The starting design is an antibody Fv set against the small ribosomal subunit protein uS17 from Candidatus Giovannonibacteria, with its heavy chain over the target's strands and its light chain along a neighboring loop.

Target: MEKNKRPKIFRGKVASDRMTKTRVILIERYKKVPKYGKYIKISKKVKAHDEEGKYREGDRVEIQEVSPMSRDKRWKIIRLIERPLVADEVLTVTAEVPARGEEKA

Starting design: VH: QVQLVQSGGGVVQPRRSLRLSCAASGFFFDESDMHWVRQAPGKGLEWVAVIKRIGGETYYADSVKGRFTVSRDNSKNTLYLQMNSLRAEDTSVYYCARSAERLKSSSYYGYIFDTWGQGTLVTVSS VL: QPVLTQPPSASGSPGQRVTISCSGSSSNIGSNSVNWYQQLPGTAPKLLIYSNSRRPSGVPDRFSGSKSGTSASLAISGLQSEDEAVYYCAASDKSLNYYNVFGGGTKLTVL

Antibody residues carry H: or L: and are numbered sequentially along each chain; unprefixed residues are the target's. H:Phe28 rests against Arg11, Arg60 and Ile81, and H:Ile54 against Tyr30 and Tyr39. Salt bridges join H:Asp30 and H:Glu31 to Arg11, H:Arg98 to Glu82, and H:Glu101 to Lys13. L:Tyr50, L:Pro56 and L:Ser57 hold the loop from Leu85 to Ala87. All structures and outcomes here come from computer prediction, with nothing measured in an assay.

The first variant changes H:phenylalanine 27 to proline, H:aspartate 30 to asparagine and L:tyrosine 98 to phenylalanine, and comes out far behind the start in the prediction. The model cannot place it reliably. Asparagine lacks the charge that paired with Arg11, and proline may distort CDR-H1. L:Tyr98 had no lasting contact to lose.

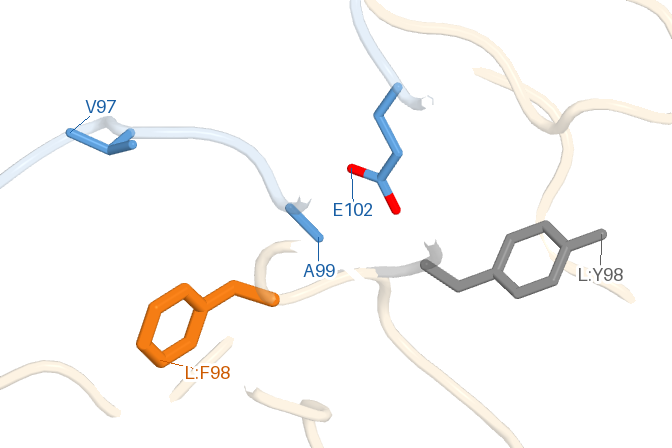
L:tyrosine 98 to phenylalanine, laid onto the earlier pose with Val97, Ala99 and Glu102; close-ups show old side chains gray, new ones orange and target residues blue. Only one of the repeated predictions is pictured each time, with dashes for its possible hydrogen bonds; the text counts only contacts that most of the models share.

Changing H:phenylalanine 27 to methionine, H:aspartate 30 to arginine and H:glutamate 101 to lysine is predicted to diminish binding. H:Lys101 trades the Lys13 salt bridge for one with Glu28, but lies near the like-charged Lys41. H:Met27 stays peripheral. As the antibody repositions, both H:Arg30 and H:Glu31 are left without a bridge to Arg11, probably the larger cost.

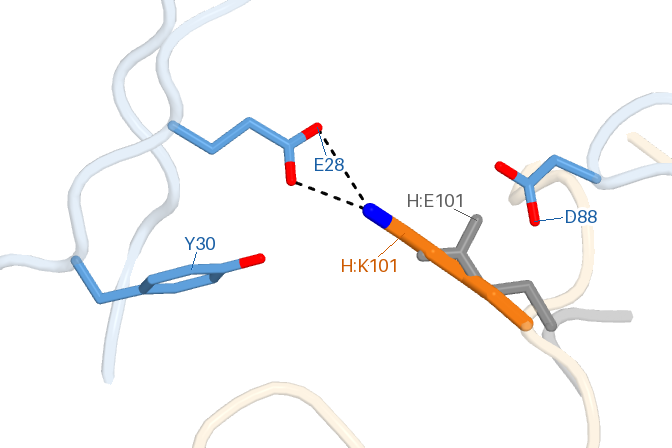
H:glutamate 101 to lysine, with Glu28, Tyr30 and Asp88, the old binder laid onto the new pose.

With H:isoleucine 54 to leucine, L:serine 95 to tryptophan and L:tyrosine 99 to valine, predicted binding is essentially unchanged. Leucine, similarly sized and nonpolar, keeps both Tyr30 and Tyr39, while neither CDR-L3 position engages the target before or after. The start remains the working design.

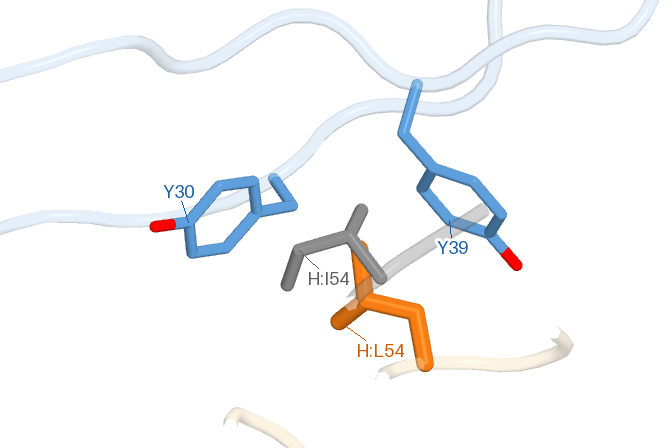
H:isoleucine 54 to leucine, with Tyr30 and Tyr39.

The next variant takes H:phenylalanine 28 to tryptophan, H:leucine 103 to histidine and L:tyrosine 99 to glutamate, and is predicted to boost binding. The larger ring at position 28 keeps Arg11, Arg60 and Ile81 and adds Gly12 and Lys13. Position 103 moves from Val90 to Asp88 and Glu89, plausible neighbors for a polar ring, while L:Glu99 makes no stable contact. Broader coverage of the strands may explain the gain, though no mutation is isolated. All three enter the working design.

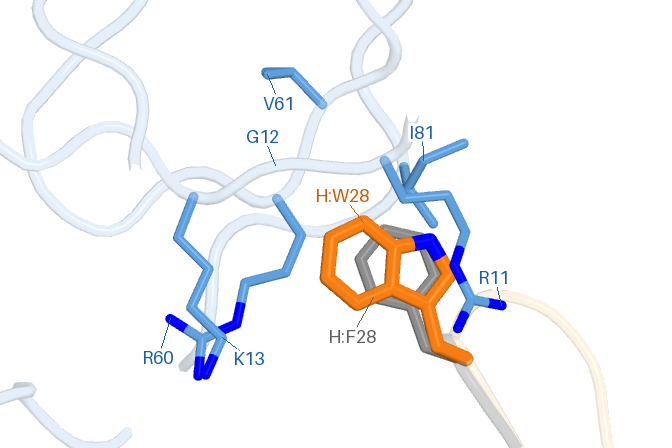
H:phenylalanine 28 to tryptophan, with Arg11, Gly12, Lys13, Arg60 and Ile81, the old binder laid onto the new pose.

Mutating H:tryptophan 28 to lysine, H:arginine 53 to glutamate and H:histidine 103 to leucine is predicted to destabilize the complex severely. No dependable arrangement emerges. Lysine would replace a broad ring with a positive charge among Arg11, Lys13 and Arg60. The hydrogen bond from H:Arg53 to Tyr30 and the histidine's acidic contacts are also at stake.

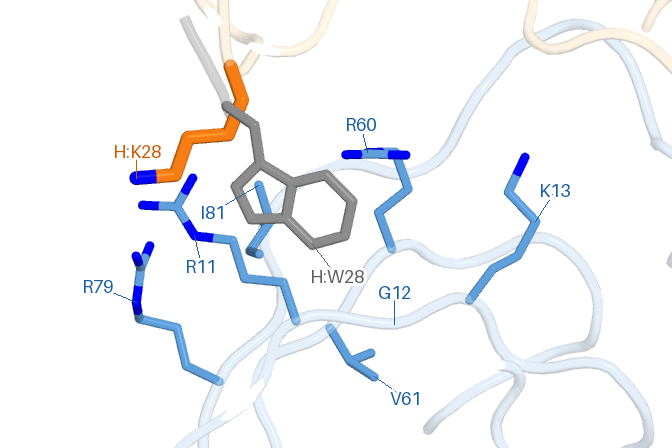
H:tryptophan 28 to lysine, with Arg11, Gly12, Lys13, Arg60 and Ile81.

Combining H:tryptophan 28 to threonine, H:histidine 103 to leucine and H:lysine 104 to valine also lands far behind in the prediction. Its placement is uncertain. Threonine is probably too small to cover the tryptophan's patch, and valine may not reach Leu91 as H:Lys104 did. The start docked with H:Leu103, so suspicion falls more on position 28.

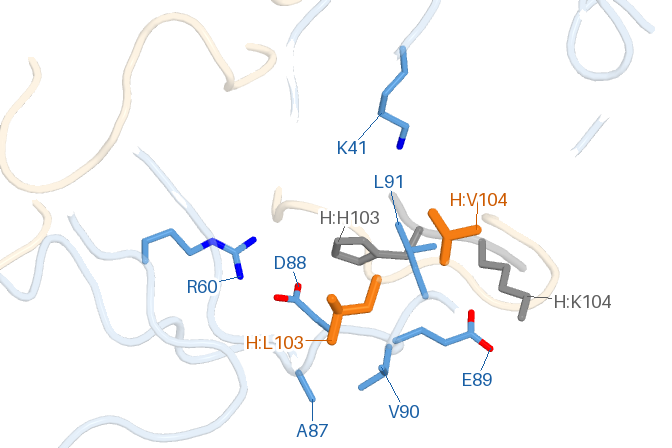
H:histidine 103 to leucine and H:lysine 104 to valine, laid onto the earlier pose with Asp88, Glu89, Val90 and Leu91.

Together, H:glycine 55 to leucine, H:isoleucine 112 to leucine and L:tyrosine 50 to histidine are predicted to be harmless, with no clear gain. H:Leu55 reaches Lys32, Gly37, Lys38 and Tyr39, where glycine only grazed Tyr39. Positions H:112 and L:50 both keep Val86, but the histidine loses the hydrogen bond to the Ala87 backbone, and H:Ala100 leaves Val86. Gains and losses may cancel, and the working design stands.

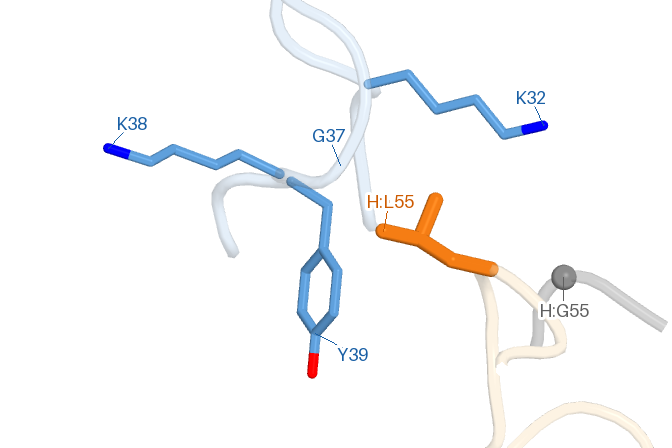
H:glycine 55 to leucine, with Lys32, Gly37, Lys38 and Tyr39.

Predicted binding is reduced by H:aspartate 30 to arginine, H:glutamate 31 to aspartate and L:serine 57 to glycine. H:Arg30 puts a positive charge beside Arg11, turning an attraction into a likely repulsion. The shorter H:Asp31 retains its salt bridge but no longer lies against Arg11. L:Gly57 keeps the backbone hydrogen bond to Leu85, which needs no side chain, but loses the packing there.

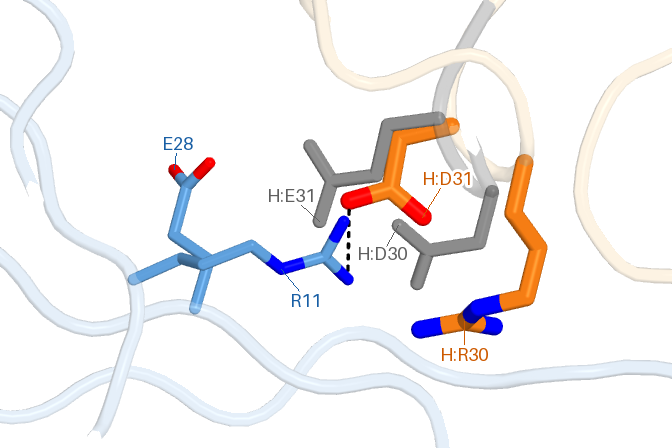
H:glutamate 31 to aspartate and H:aspartate 30 to arginine, with Arg11 and Glu28.

A variant with H:aspartate 30 to asparagine, H:glutamate 31 to leucine and L:tyrosine 50 to arginine is predicted to diminish binding sharply. The model finds no convincing fit. Both negative partners of Arg11 are gone, along with the framework ring that covered Val86 and bonded to Ala87, so two separate anchors may fail together.

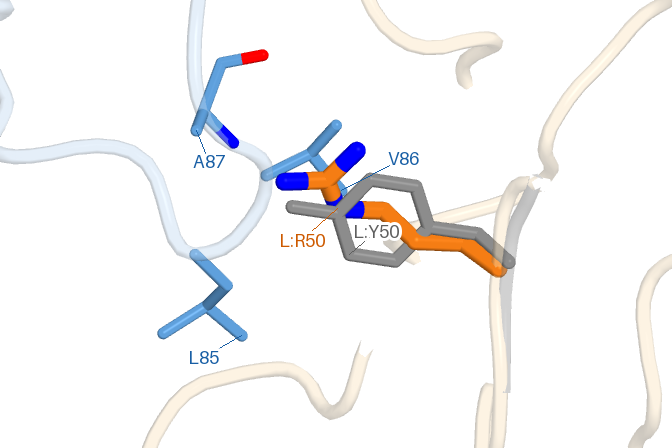
L:tyrosine 50 to arginine, laid onto the earlier pose with Leu85, Val86 and Ala87.

The set of H:isoleucine 54 to leucine, H:arginine 98 to histidine and H:isoleucine 112 to tyrosine is predicted to be very harmful. Again the docking is unresolved. H:Leu54 was tolerated earlier, which points toward CDR-H3: a short, mostly neutral histidine is unlikely to preserve the Glu82 salt bridge, and tyrosine may crowd Val86.

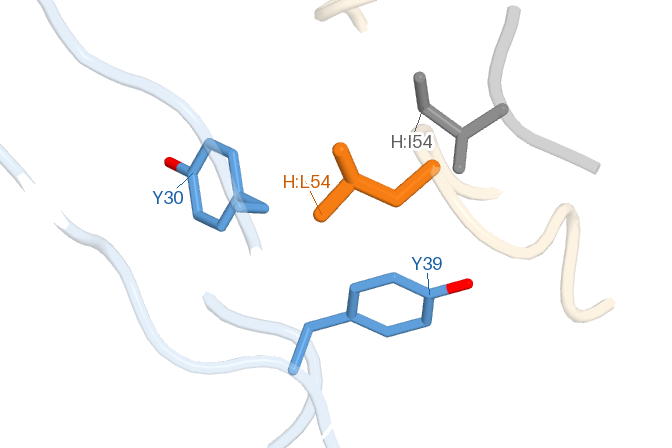
H:isoleucine 54 to leucine, with Tyr30 and Tyr39.

Introducing H:isoleucine 54 to tryptophan, H:aspartate 114 to asparagine and L:tyrosine 50 to tryptophan leaves the variant behind in the prediction. H:Trp54 meets the same two tyrosines, and H:Asn114 keeps only a faint touch on Val86. L:Trp50 spreads over Val86, Ala87 and Glu89 but has no hydroxyl, and the Ala87 hydrogen bond disappears. Here the extra bulk apparently does not make up for that loss.

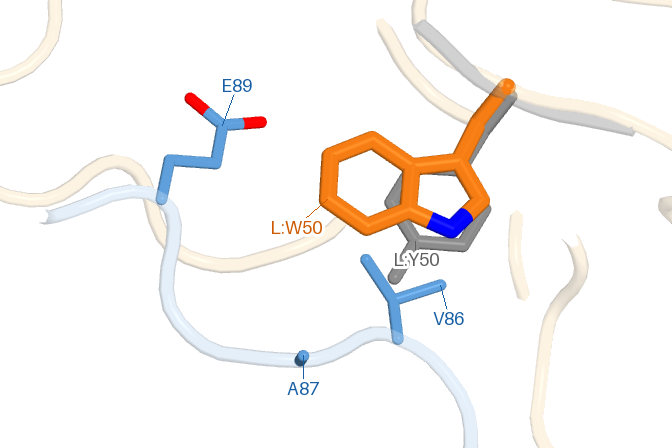
L:tyrosine 50 to tryptophan, with Val86, Ala87 and Glu89, the old binder laid onto the new pose.

After H:arginine 53 to histidine, H:histidine 103 to tyrosine and H:serine 105 to arginine, predicted binding is improved. The contacts do not explain why. H:His53 gives up the Tyr30 hydrogen bond, H:Tyr103 loosens from Asp88 and Glu89, and H:Arg105 only skims Glu89, as serine did. The antibody resettles, and a positive charge near this acidic stretch might help. The working design takes all three mutations.

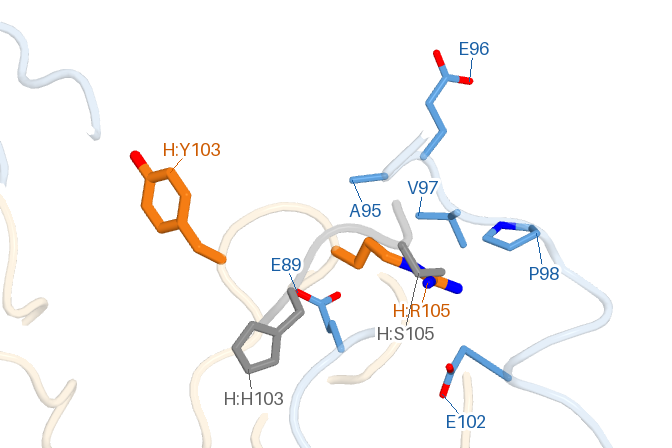
H:histidine 103 to tyrosine and H:serine 105 to arginine, with Glu89, Glu96 and Glu102, the old binder laid onto the new pose.

Changing H:phenylalanine 27 to tryptophan, H:aspartate 30 to glutamate and H:tyrosine 109 to arginine is predicted to destabilize the complex greatly. Yet H:Glu30 still bridges to Arg11, H:Trp27 still brushes Ile81 and Glu82, and position 109 loses only a slight contact with Glu89. The antibody sits differently, but these small contact changes do not account for the drop.

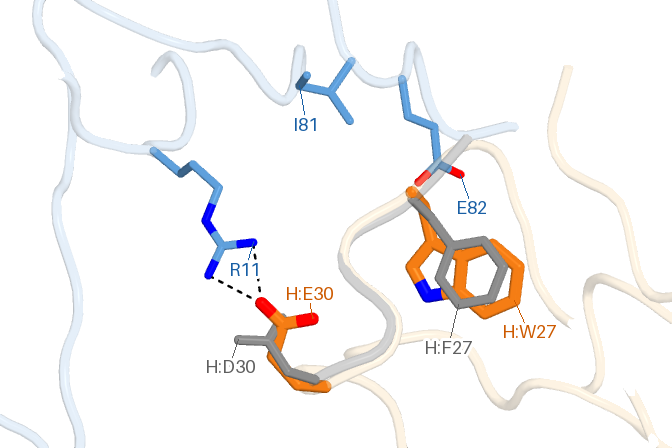
H:phenylalanine 27 to tryptophan and H:aspartate 30 to glutamate, with Arg11, Ile81 and Glu82.

The mutations H:alanine 100 to serine, H:aspartate 114 to glycine and L:proline 56 to valine are jointly predicted to be harmful. The more polar H:Ser100 leaves Val86, and H:Gly114 drops the light contacts with Leu85 and Val86. L:Val56 keeps Leu85 and H:Tyr103 picks up Leu91, but thinner cover around Val86 probably matters more.

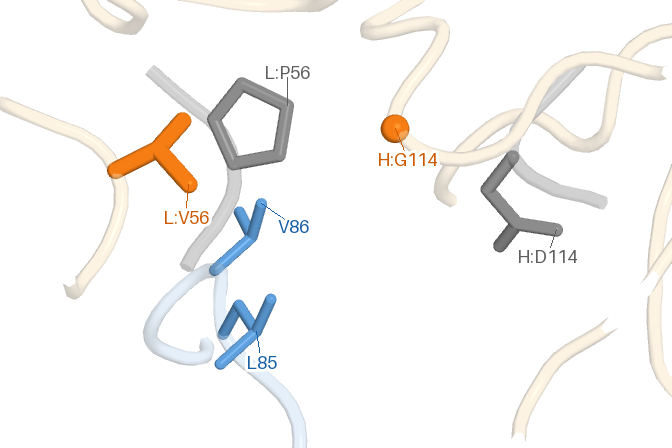
L:proline 56 to valine and H:aspartate 114 to glycine, with Leu85 and Val86.

With H:tryptophan 28 to tyrosine, H:isoleucine 54 to phenylalanine and H:arginine 105 to serine, predicted binding is greatly reduced. H:Tyr28 keeps Arg11 and Ile81 and hydrogen-bonds to Glu62, but abandons Gly12 and Arg60. H:Phe54 retains both tyrosines, while H:Ser105 loses touch with Glu89. The displaced ring and the lost positive charge are both plausible causes.

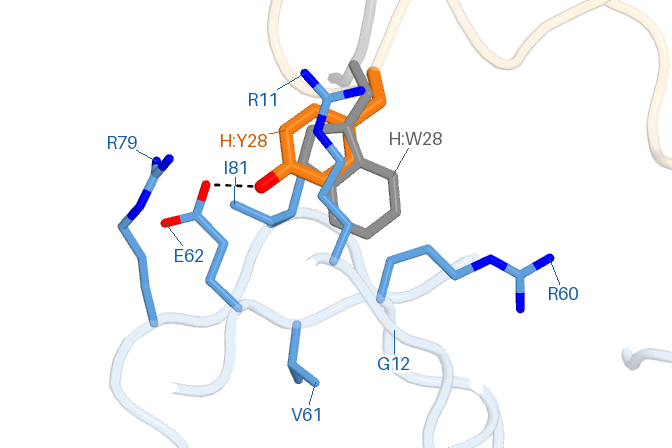
H:tryptophan 28 to tyrosine, with Arg11, Gly12, Arg60, Glu62 and Ile81.

The best design overall carries H:Trp28, H:His53, H:Tyr103, H:Arg105 and L:Glu99. It comes out ahead of the start in the prediction, with a confidently modelled interface in which H:Arg102 also meets Glu89 and hydrogen-bonds to the Ala87 backbone.

Final design: VH: QVQLVQSGGGVVQPRRSLRLSCAASGFWFDESDMHWVRQAPGKGLEWVAVIKHIGGETYYADSVKGRFTVSRDNSKNTLYLQMNSLRAEDTSVYYCARSAERYKRSSYYGYIFDTWGQGTLVTVSS VL: QPVLTQPPSASGSPGQRVTISCSGSSSNIGSNSVNWYQQLPGTAPKLLIYSNSRRPSGVPDRFSGSKSGTSASLAISGLQSEDEAVYYCAASDKSLNYENVFGGGTKLTVL

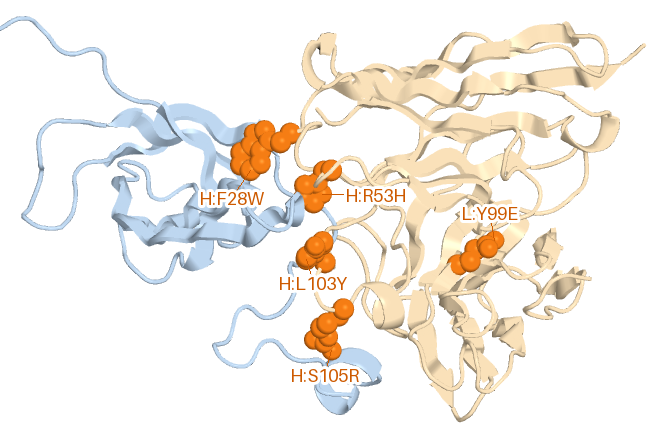
The whole final complex, with the target pale blue, the binder pale orange and side chains that differ from the start as orange spheres.

For this target, the predictions favor a broad aromatic at H:28, preferably tryptophan, over Arg11, Gly12, Arg60 and Ile81, with H:Asp30 and H:Glu31 supplying negative charge to Arg11. They favor keeping H:Arg98 opposite Glu82, H:Glu101 opposite Lys13, and isoleucine or leucine at H:54 against Tyr30 and Tyr39. The target's loop appears to want compact nonpolar partners, H:Ala100 for Val86 and L:Pro56 for Leu85, along with the hydrogen bonds from L:Tyr50 and L:Ser57. H:Tyr103 and H:Arg105 are worth retaining near Glu89, though their role is unclear.

The predictions argue against small or positive residues at H:28, removing or reversing the charges facing Arg11, and enlarging H:54 to an aromatic. Every variant that altered H:Asp30 fell behind, even with glutamate. Because mutations always came in groups, each of these preferences is an inference.